# Reading an antibody interface on a DUF1801 protein

The target is a DUF1801 domain-containing protein from Bacteroidota: MKAIDEFYHRQPEPQRAYFLFLREFILGIDPLINESLKYGMPFFSVNGKMFCYLWFHKKYRLPYFGIVEGTLVCDDDFIAEKRARMKILLIESYDDLPLGKIQTTITALLPHYI

The starting binder is an antibody Fv, with heavy and light variable domains: VH: QVKLVESGGGVVQPGRSLRLSCEASGFTFSEYGMHWVRQAPGKGLEWVAVIYPVNNETYYADSVKGRFTISRDNSKNTVFMQMDSLRAEDTAVYYCHRVESRFRRYYSYWGQGTLVTVSS VL: DIQMTQSPSTLSASVGDRVTITCRASQSVYNRLAWYQQKAGKAPKLLIYKISNLQSGVPSRFSGSGSETDFTLTISSLQPDDVATYYCQQSYGETKTFGQGTKVEIK

The site spans helical residues such as target A17, Y18 and F21, a loop bearing K59 and Y60, and two acidic stretches, D75 to D77 and E92 to D96. The heavy chain reaches the helix and both acidic stretches, while the light chain meets K59, Y60 and E92.

Binder residues are labelled heavy or light and numbered sequentially along each chain. Each step is compared with the baseline, the best design so far. All structures and binding effects here are computed, and none has been checked by experiment.

## Heavy CDR1 and CDR2

Q: What does heavy Y32R/G33S do?

A: It is predicted to destabilize the complex. In CDR1, heavy Y32 only grazes target D95 and D96, while heavy G33 hydrogen-bonds to D95, backbone to backbone. The variant cannot be placed reliably, and the two mutations' effects cannot be separated.

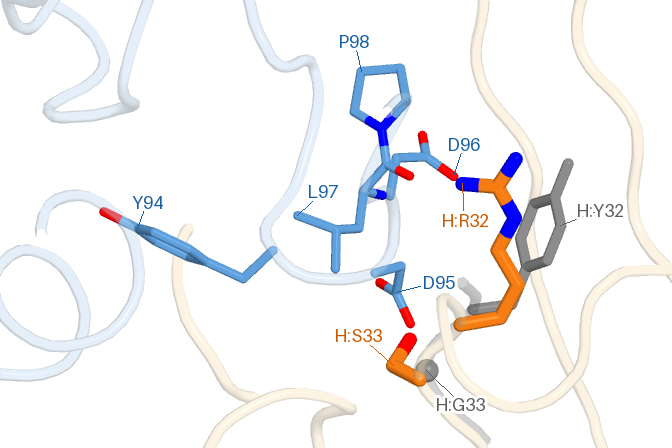
Heavy Y32R/G33S is overlaid on the baseline pose near target D95 and D96, with old side chains gray, new ones orange and target residues blue. Throughout, dashed lines are the polar contacts of just the one model drawn; the text counts only contacts that most of the models share.

Q: What about heavy Y59F, in CDR2?

A: It is computed to be about neutral, so the baseline stays. The tyrosine brushes target P14, and phenylalanine makes no lasting contact. The hydroxyl seems to contribute little.

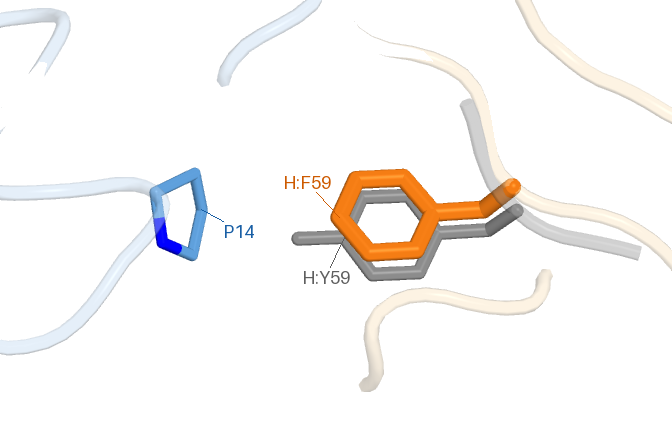
Heavy Y59F is shown with target P14.

Q: How does heavy V54E fare?

A: This mutation is expected to hurt. The CDR2 valine nestles against target A17, Y18, F21 and L97, whereas the glutamate variant has no dependable pose. Pushing a charge into this hydrophobic patch probably costs water contacts that nothing replaces.

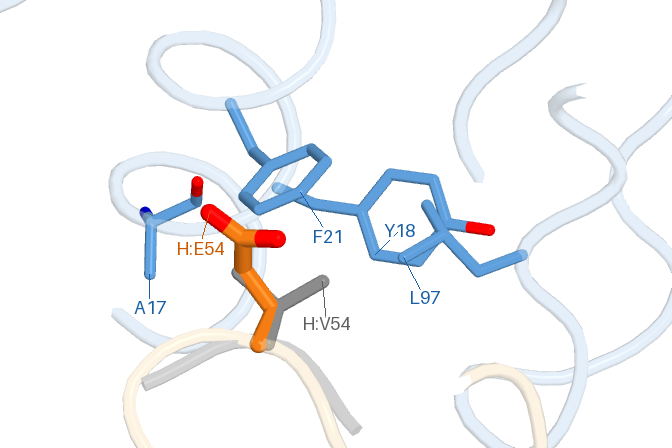
Heavy V54E is overlaid on the baseline pose beside target A17, Y18, F21 and L97.

Q: What happens with heavy G33R/H35F?

A: The pair is computed to be unfavorable, and its binding mode is uncertain. Both original residues hydrogen-bond to target D95. Arginine may crowd that spot, and phenylalanine cannot reproduce the histidine's bond, so either could be responsible.

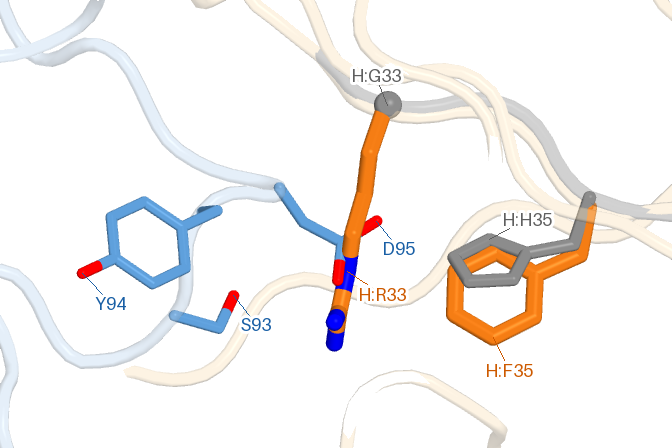
Heavy G33R/H35F is overlaid on the baseline pose near target S93, Y94 and D95.

## The loops around the acidic stretches

Q: What does heavy F103Y change?

A: Predicted stability hardly moves, and the mutation is not kept. Both rings lie against target D77, L89 and K101, so the added hydroxyl brings this CDR3 position no new partner.

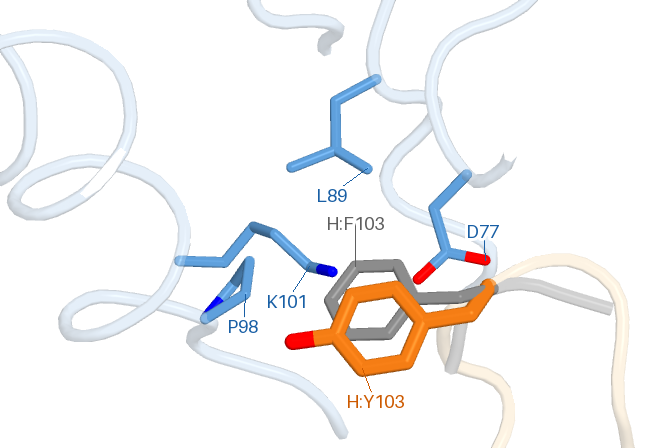
Heavy F103Y is shown with target D77, L89, P98 and K101.

Q: How about heavy Y32P?

A: Proline is predicted to destabilize the complex, leaving no trustworthy pose. The tyrosine's faint contact with target D95 and D96 explains little. It may instead support the shape of CDR1, which proline could distort.

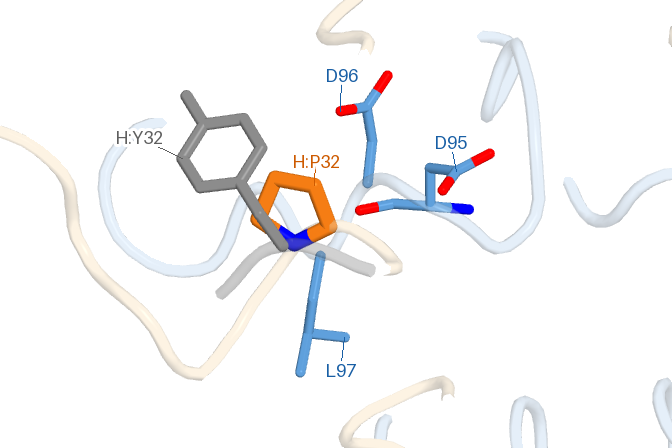
Heavy Y32P is overlaid on the baseline pose near target D95, D96 and L97.

Q: And heavy G33E?

A: It is expected to hurt, and the model cannot settle on a pose. Glycine brings its backbone right up to target D95, probably leaving little room for a side chain. A negative charge may add repulsion.

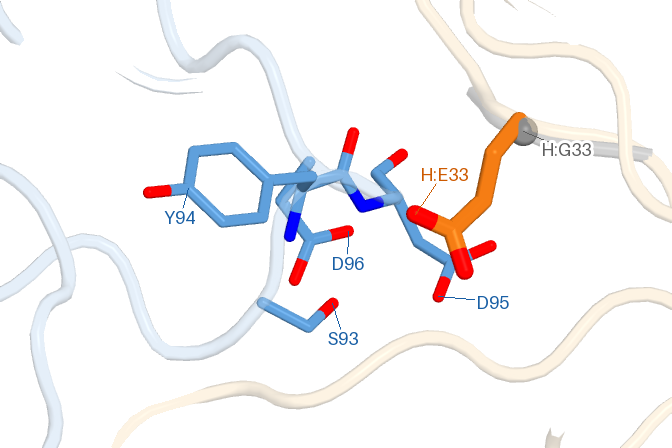
Heavy G33E is overlaid on the baseline pose beside target S93 through D96.

Q: What comes of heavy G33D with light Y92V?

A: The combination is computed to be unfavorable, again without a reliable pose. It replaces the glycine bonded to target D95 and a light CDR3 tyrosine that skims K59 and Y60. Crowding at heavy 33 would fit all four substitutions there, though only G33E isolates the position.

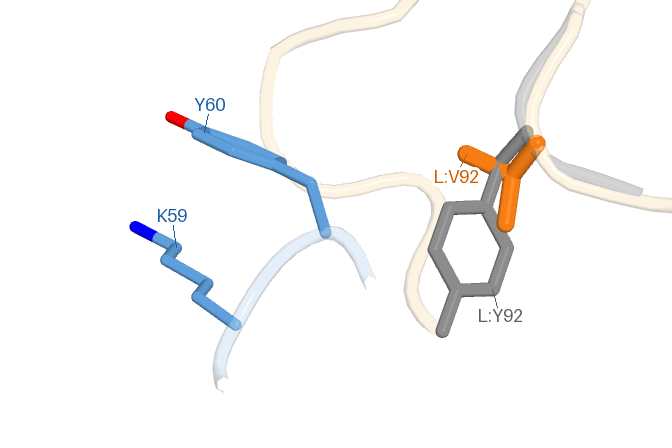
Light Y92V is overlaid on the baseline pose near target K59 and Y60.

Q: What does heavy Y52L/F103Y do?

A: It is predicted to stabilize the complex greatly and becomes the baseline. In CDR2, heavy L52 keeps the tyrosine's contacts with target Y94 and D95. Heavy 103 trades D77, L89 and K101 for packing against I79 and a backbone hydrogen bond to E92. Heavy E31 also gains contact with target L99, and heavy E57 no longer sits near the like-charged E13.

F103Y alone is neutral, so the smaller leucine may let the loops reseat. Without Y52L on its own, we cannot tell whether it suffices or needs its partner.

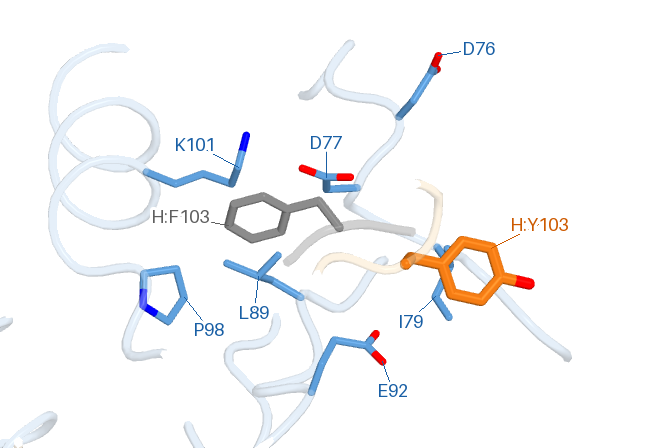
Heavy F103Y is shown with target residues including D77, I79, L89, E92 and K101.

Q: How does heavy P53Y fare?

A: It is expected to hurt badly. This CDR2 proline rests against target D95, while tyrosine contacts F21 and L97 instead, and heavy R102 loses its packing on D77. The new hydrophobic contacts apparently cannot make up for the loss of a compact residue that may brace the loop.

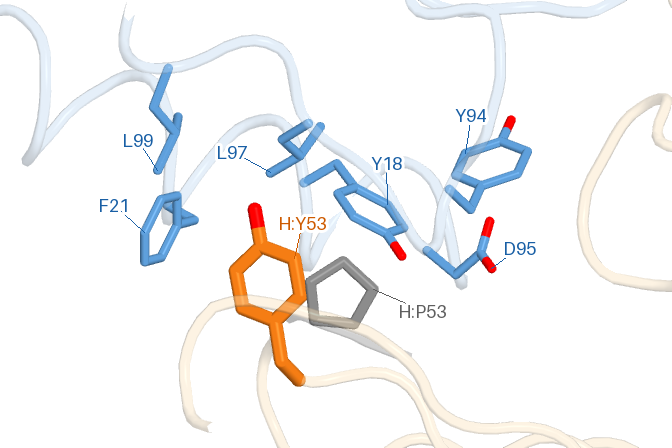
Heavy P53Y is shown with target residues including F21, D95 and L97.

## Heavy CDR3

Q: What is the effect of heavy S101D?

A: It is computed to be roughly neutral and is not carried forward. Like serine, aspartate touches target E92 and makes a backbone hydrogen bond to D96, but it puts a negative charge beside E92. Other contacts come and go, perhaps balancing out: light E94 gains target P14, while heavy L52 loses D95.

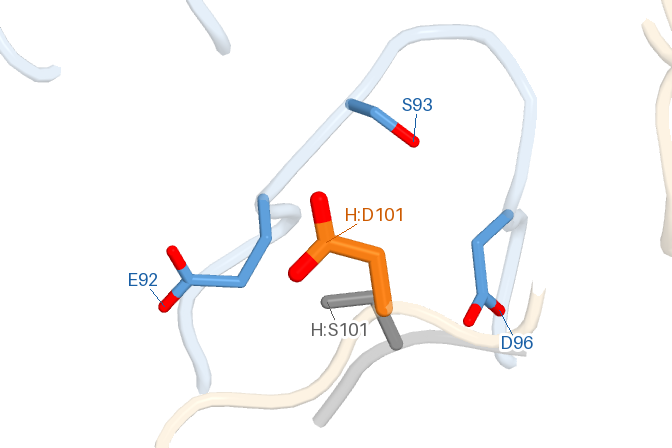
Heavy S101D is shown with target E92, S93 and D96.

Q: What about heavy Y103N?

A: Asparagine is predicted to destabilize the complex. It keeps contact with target I79, adds D77 and hydrogen-bonds to the backbone of D76, but the bond to E92 disappears. A broad aromatic ring probably fills this space better than a small amide.

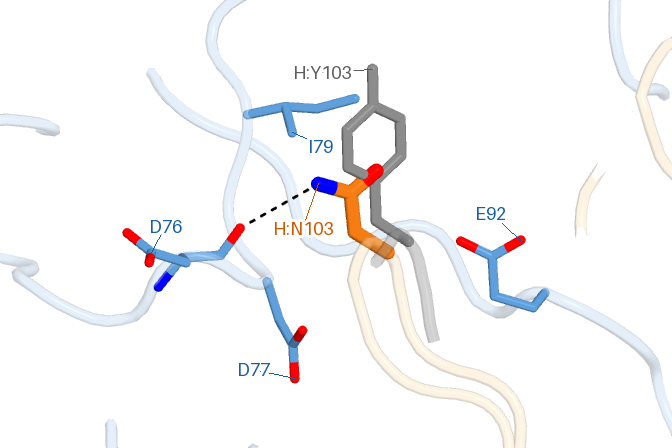
Heavy Y103N is shown with target D76, D77, I79 and E92.

Q: And heavy S101E?

A: This one is computed to be unfavorable. The contact with target E92 and the backbone bond to D96 both persist, so the local contacts do not explain it. Since aspartate is tolerated, length may matter more than charge alone. Heavy E57 also returns to the vicinity of target E13.

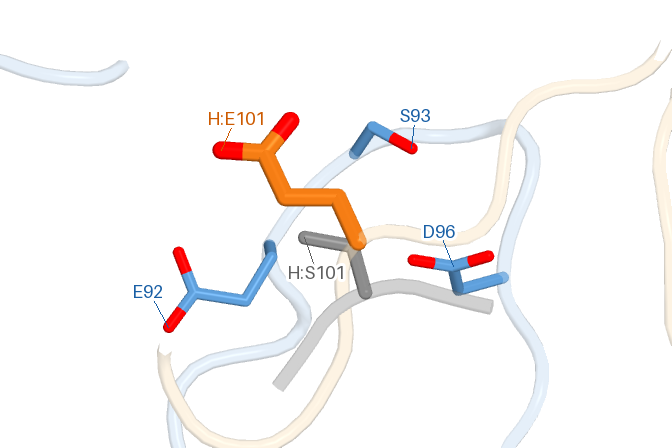
Heavy S101E is shown with target E92, S93 and D96.

## Light CDR3 and the two CDR1 loops

Q: What does light S91Y do?

A: It is expected to help and joins the baseline. The CDR3 serine has no consistent target contact, and tyrosine only just reaches S93. So little contact does not account for the gain, though the ring might support neighboring loops.

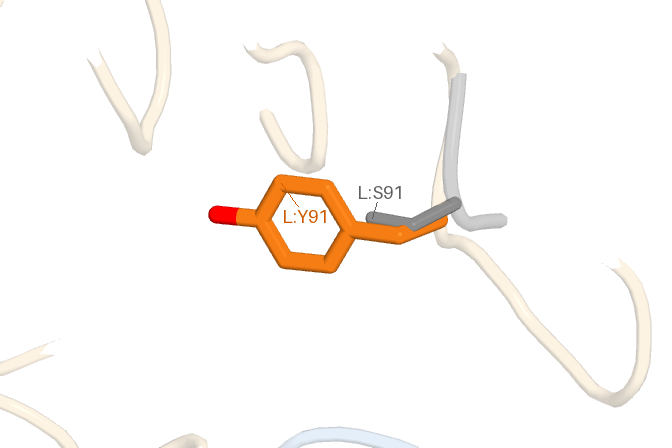
Light S91Y is shown with no target residue close enough to draw.

Q: How does heavy E31F fare?

A: It is predicted to stabilize the complex and is carried forward. The CDR1 glutamate touches target L99 and hydrogen-bonds to the backbones of L97 and G100. Phenylalanine gives up those bonds and lies against F25, L99 and G100, a largely nonpolar surface that plausibly suits a ring better than a charge. Heavy S101 also gains a hydrogen bond to target E92, while heavy P53 and V54 lose contact with L97.

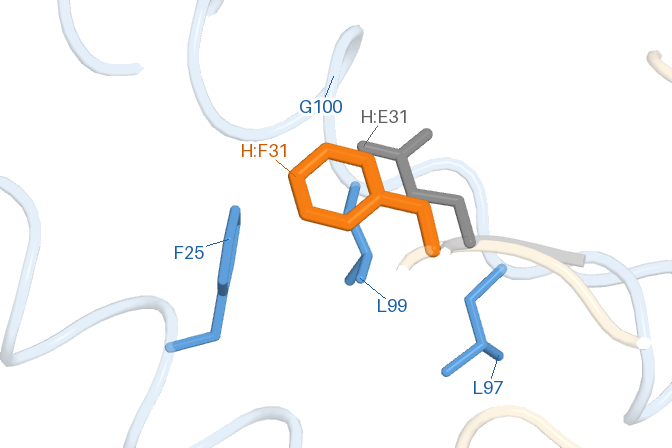
Heavy E31F is shown with target F25, L97, L99 and G100.

Q: What happens with light R32F?

A: It is computed to be unfavorable. This CDR1 arginine lies against target Y60 and E92 and hydrogen-bonds to the E92 backbone. Phenylalanine keeps the packing and adds L62, but loses the bond. A positive hydrogen-bond donor seems to suit this acidic neighborhood better.

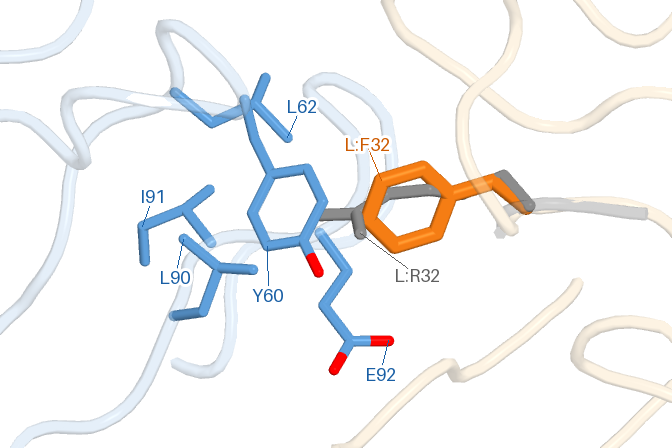
Light R32F is shown with target residues including Y60, L62 and E92.

## What this target wants

The best design carries heavy E31F/Y52L/F103Y and light S91Y. It is predicted to form a much more stable complex than the start, with a confidently modelled interface.

Its sequence is: VH: QVKLVESGGGVVQPGRSLRLSCEASGFTFSFYGMHWVRQAPGKGLEWVAVILPVNNETYYADSVKGRFTISRDNSKNTVFMQMDSLRAEDTAVYYCHRVESRYRRYYSYWGQGTLVTVSS VL: DIQMTQSPSTLSASVGDRVTITCRASQSVYNRLAWYQQKAGKAPKLLIYKISNLQSGVPSRFSGSGSETDFTLTISSLQPDDVATYYCQQYYGETKTFGQGTKVEIK

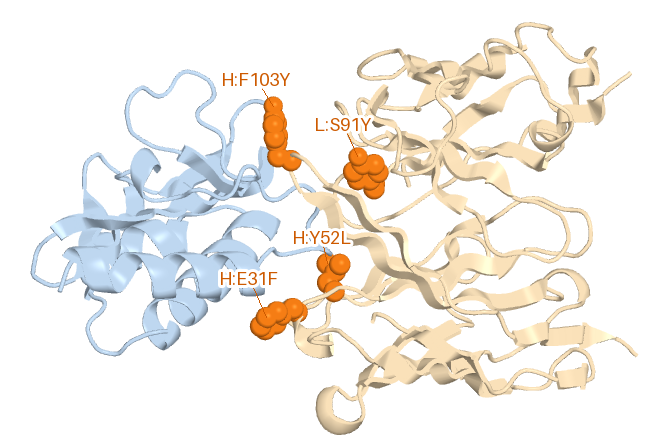
The whole final complex shows the target in pale blue, the binder in pale orange and the side chains that differ from the start as orange spheres.

The predictions favor a close fit around target D95, with glycine at heavy 33, proline at heavy 53 and a hydrogen bond from heavy H35. They favor nonpolar side chains on the helical surface: heavy V54 against A17, Y18 and F21, and heavy F31 against F25 and L99. Heavy L52 and Y103 are favored as a pair, and light Y91 for less clear reasons.

In the model, positive side chains meet the target's acids. Heavy R102 pairs with D96, heavy R104 with D76, heavy R105 with D76 and D77, light K50 with E92 and light K96 with D95, though none of these is tested by mutation. Light R32 keeps its bond to E92, and a short side chain suits heavy 101.

The predictions argue against a side chain at heavy 33, proline at heavy 32, tyrosine at heavy 53, and glutamate at heavy 54 or 101. They also discourage giving up the ring at heavy 103 or trading light R32 for nonpolar packing.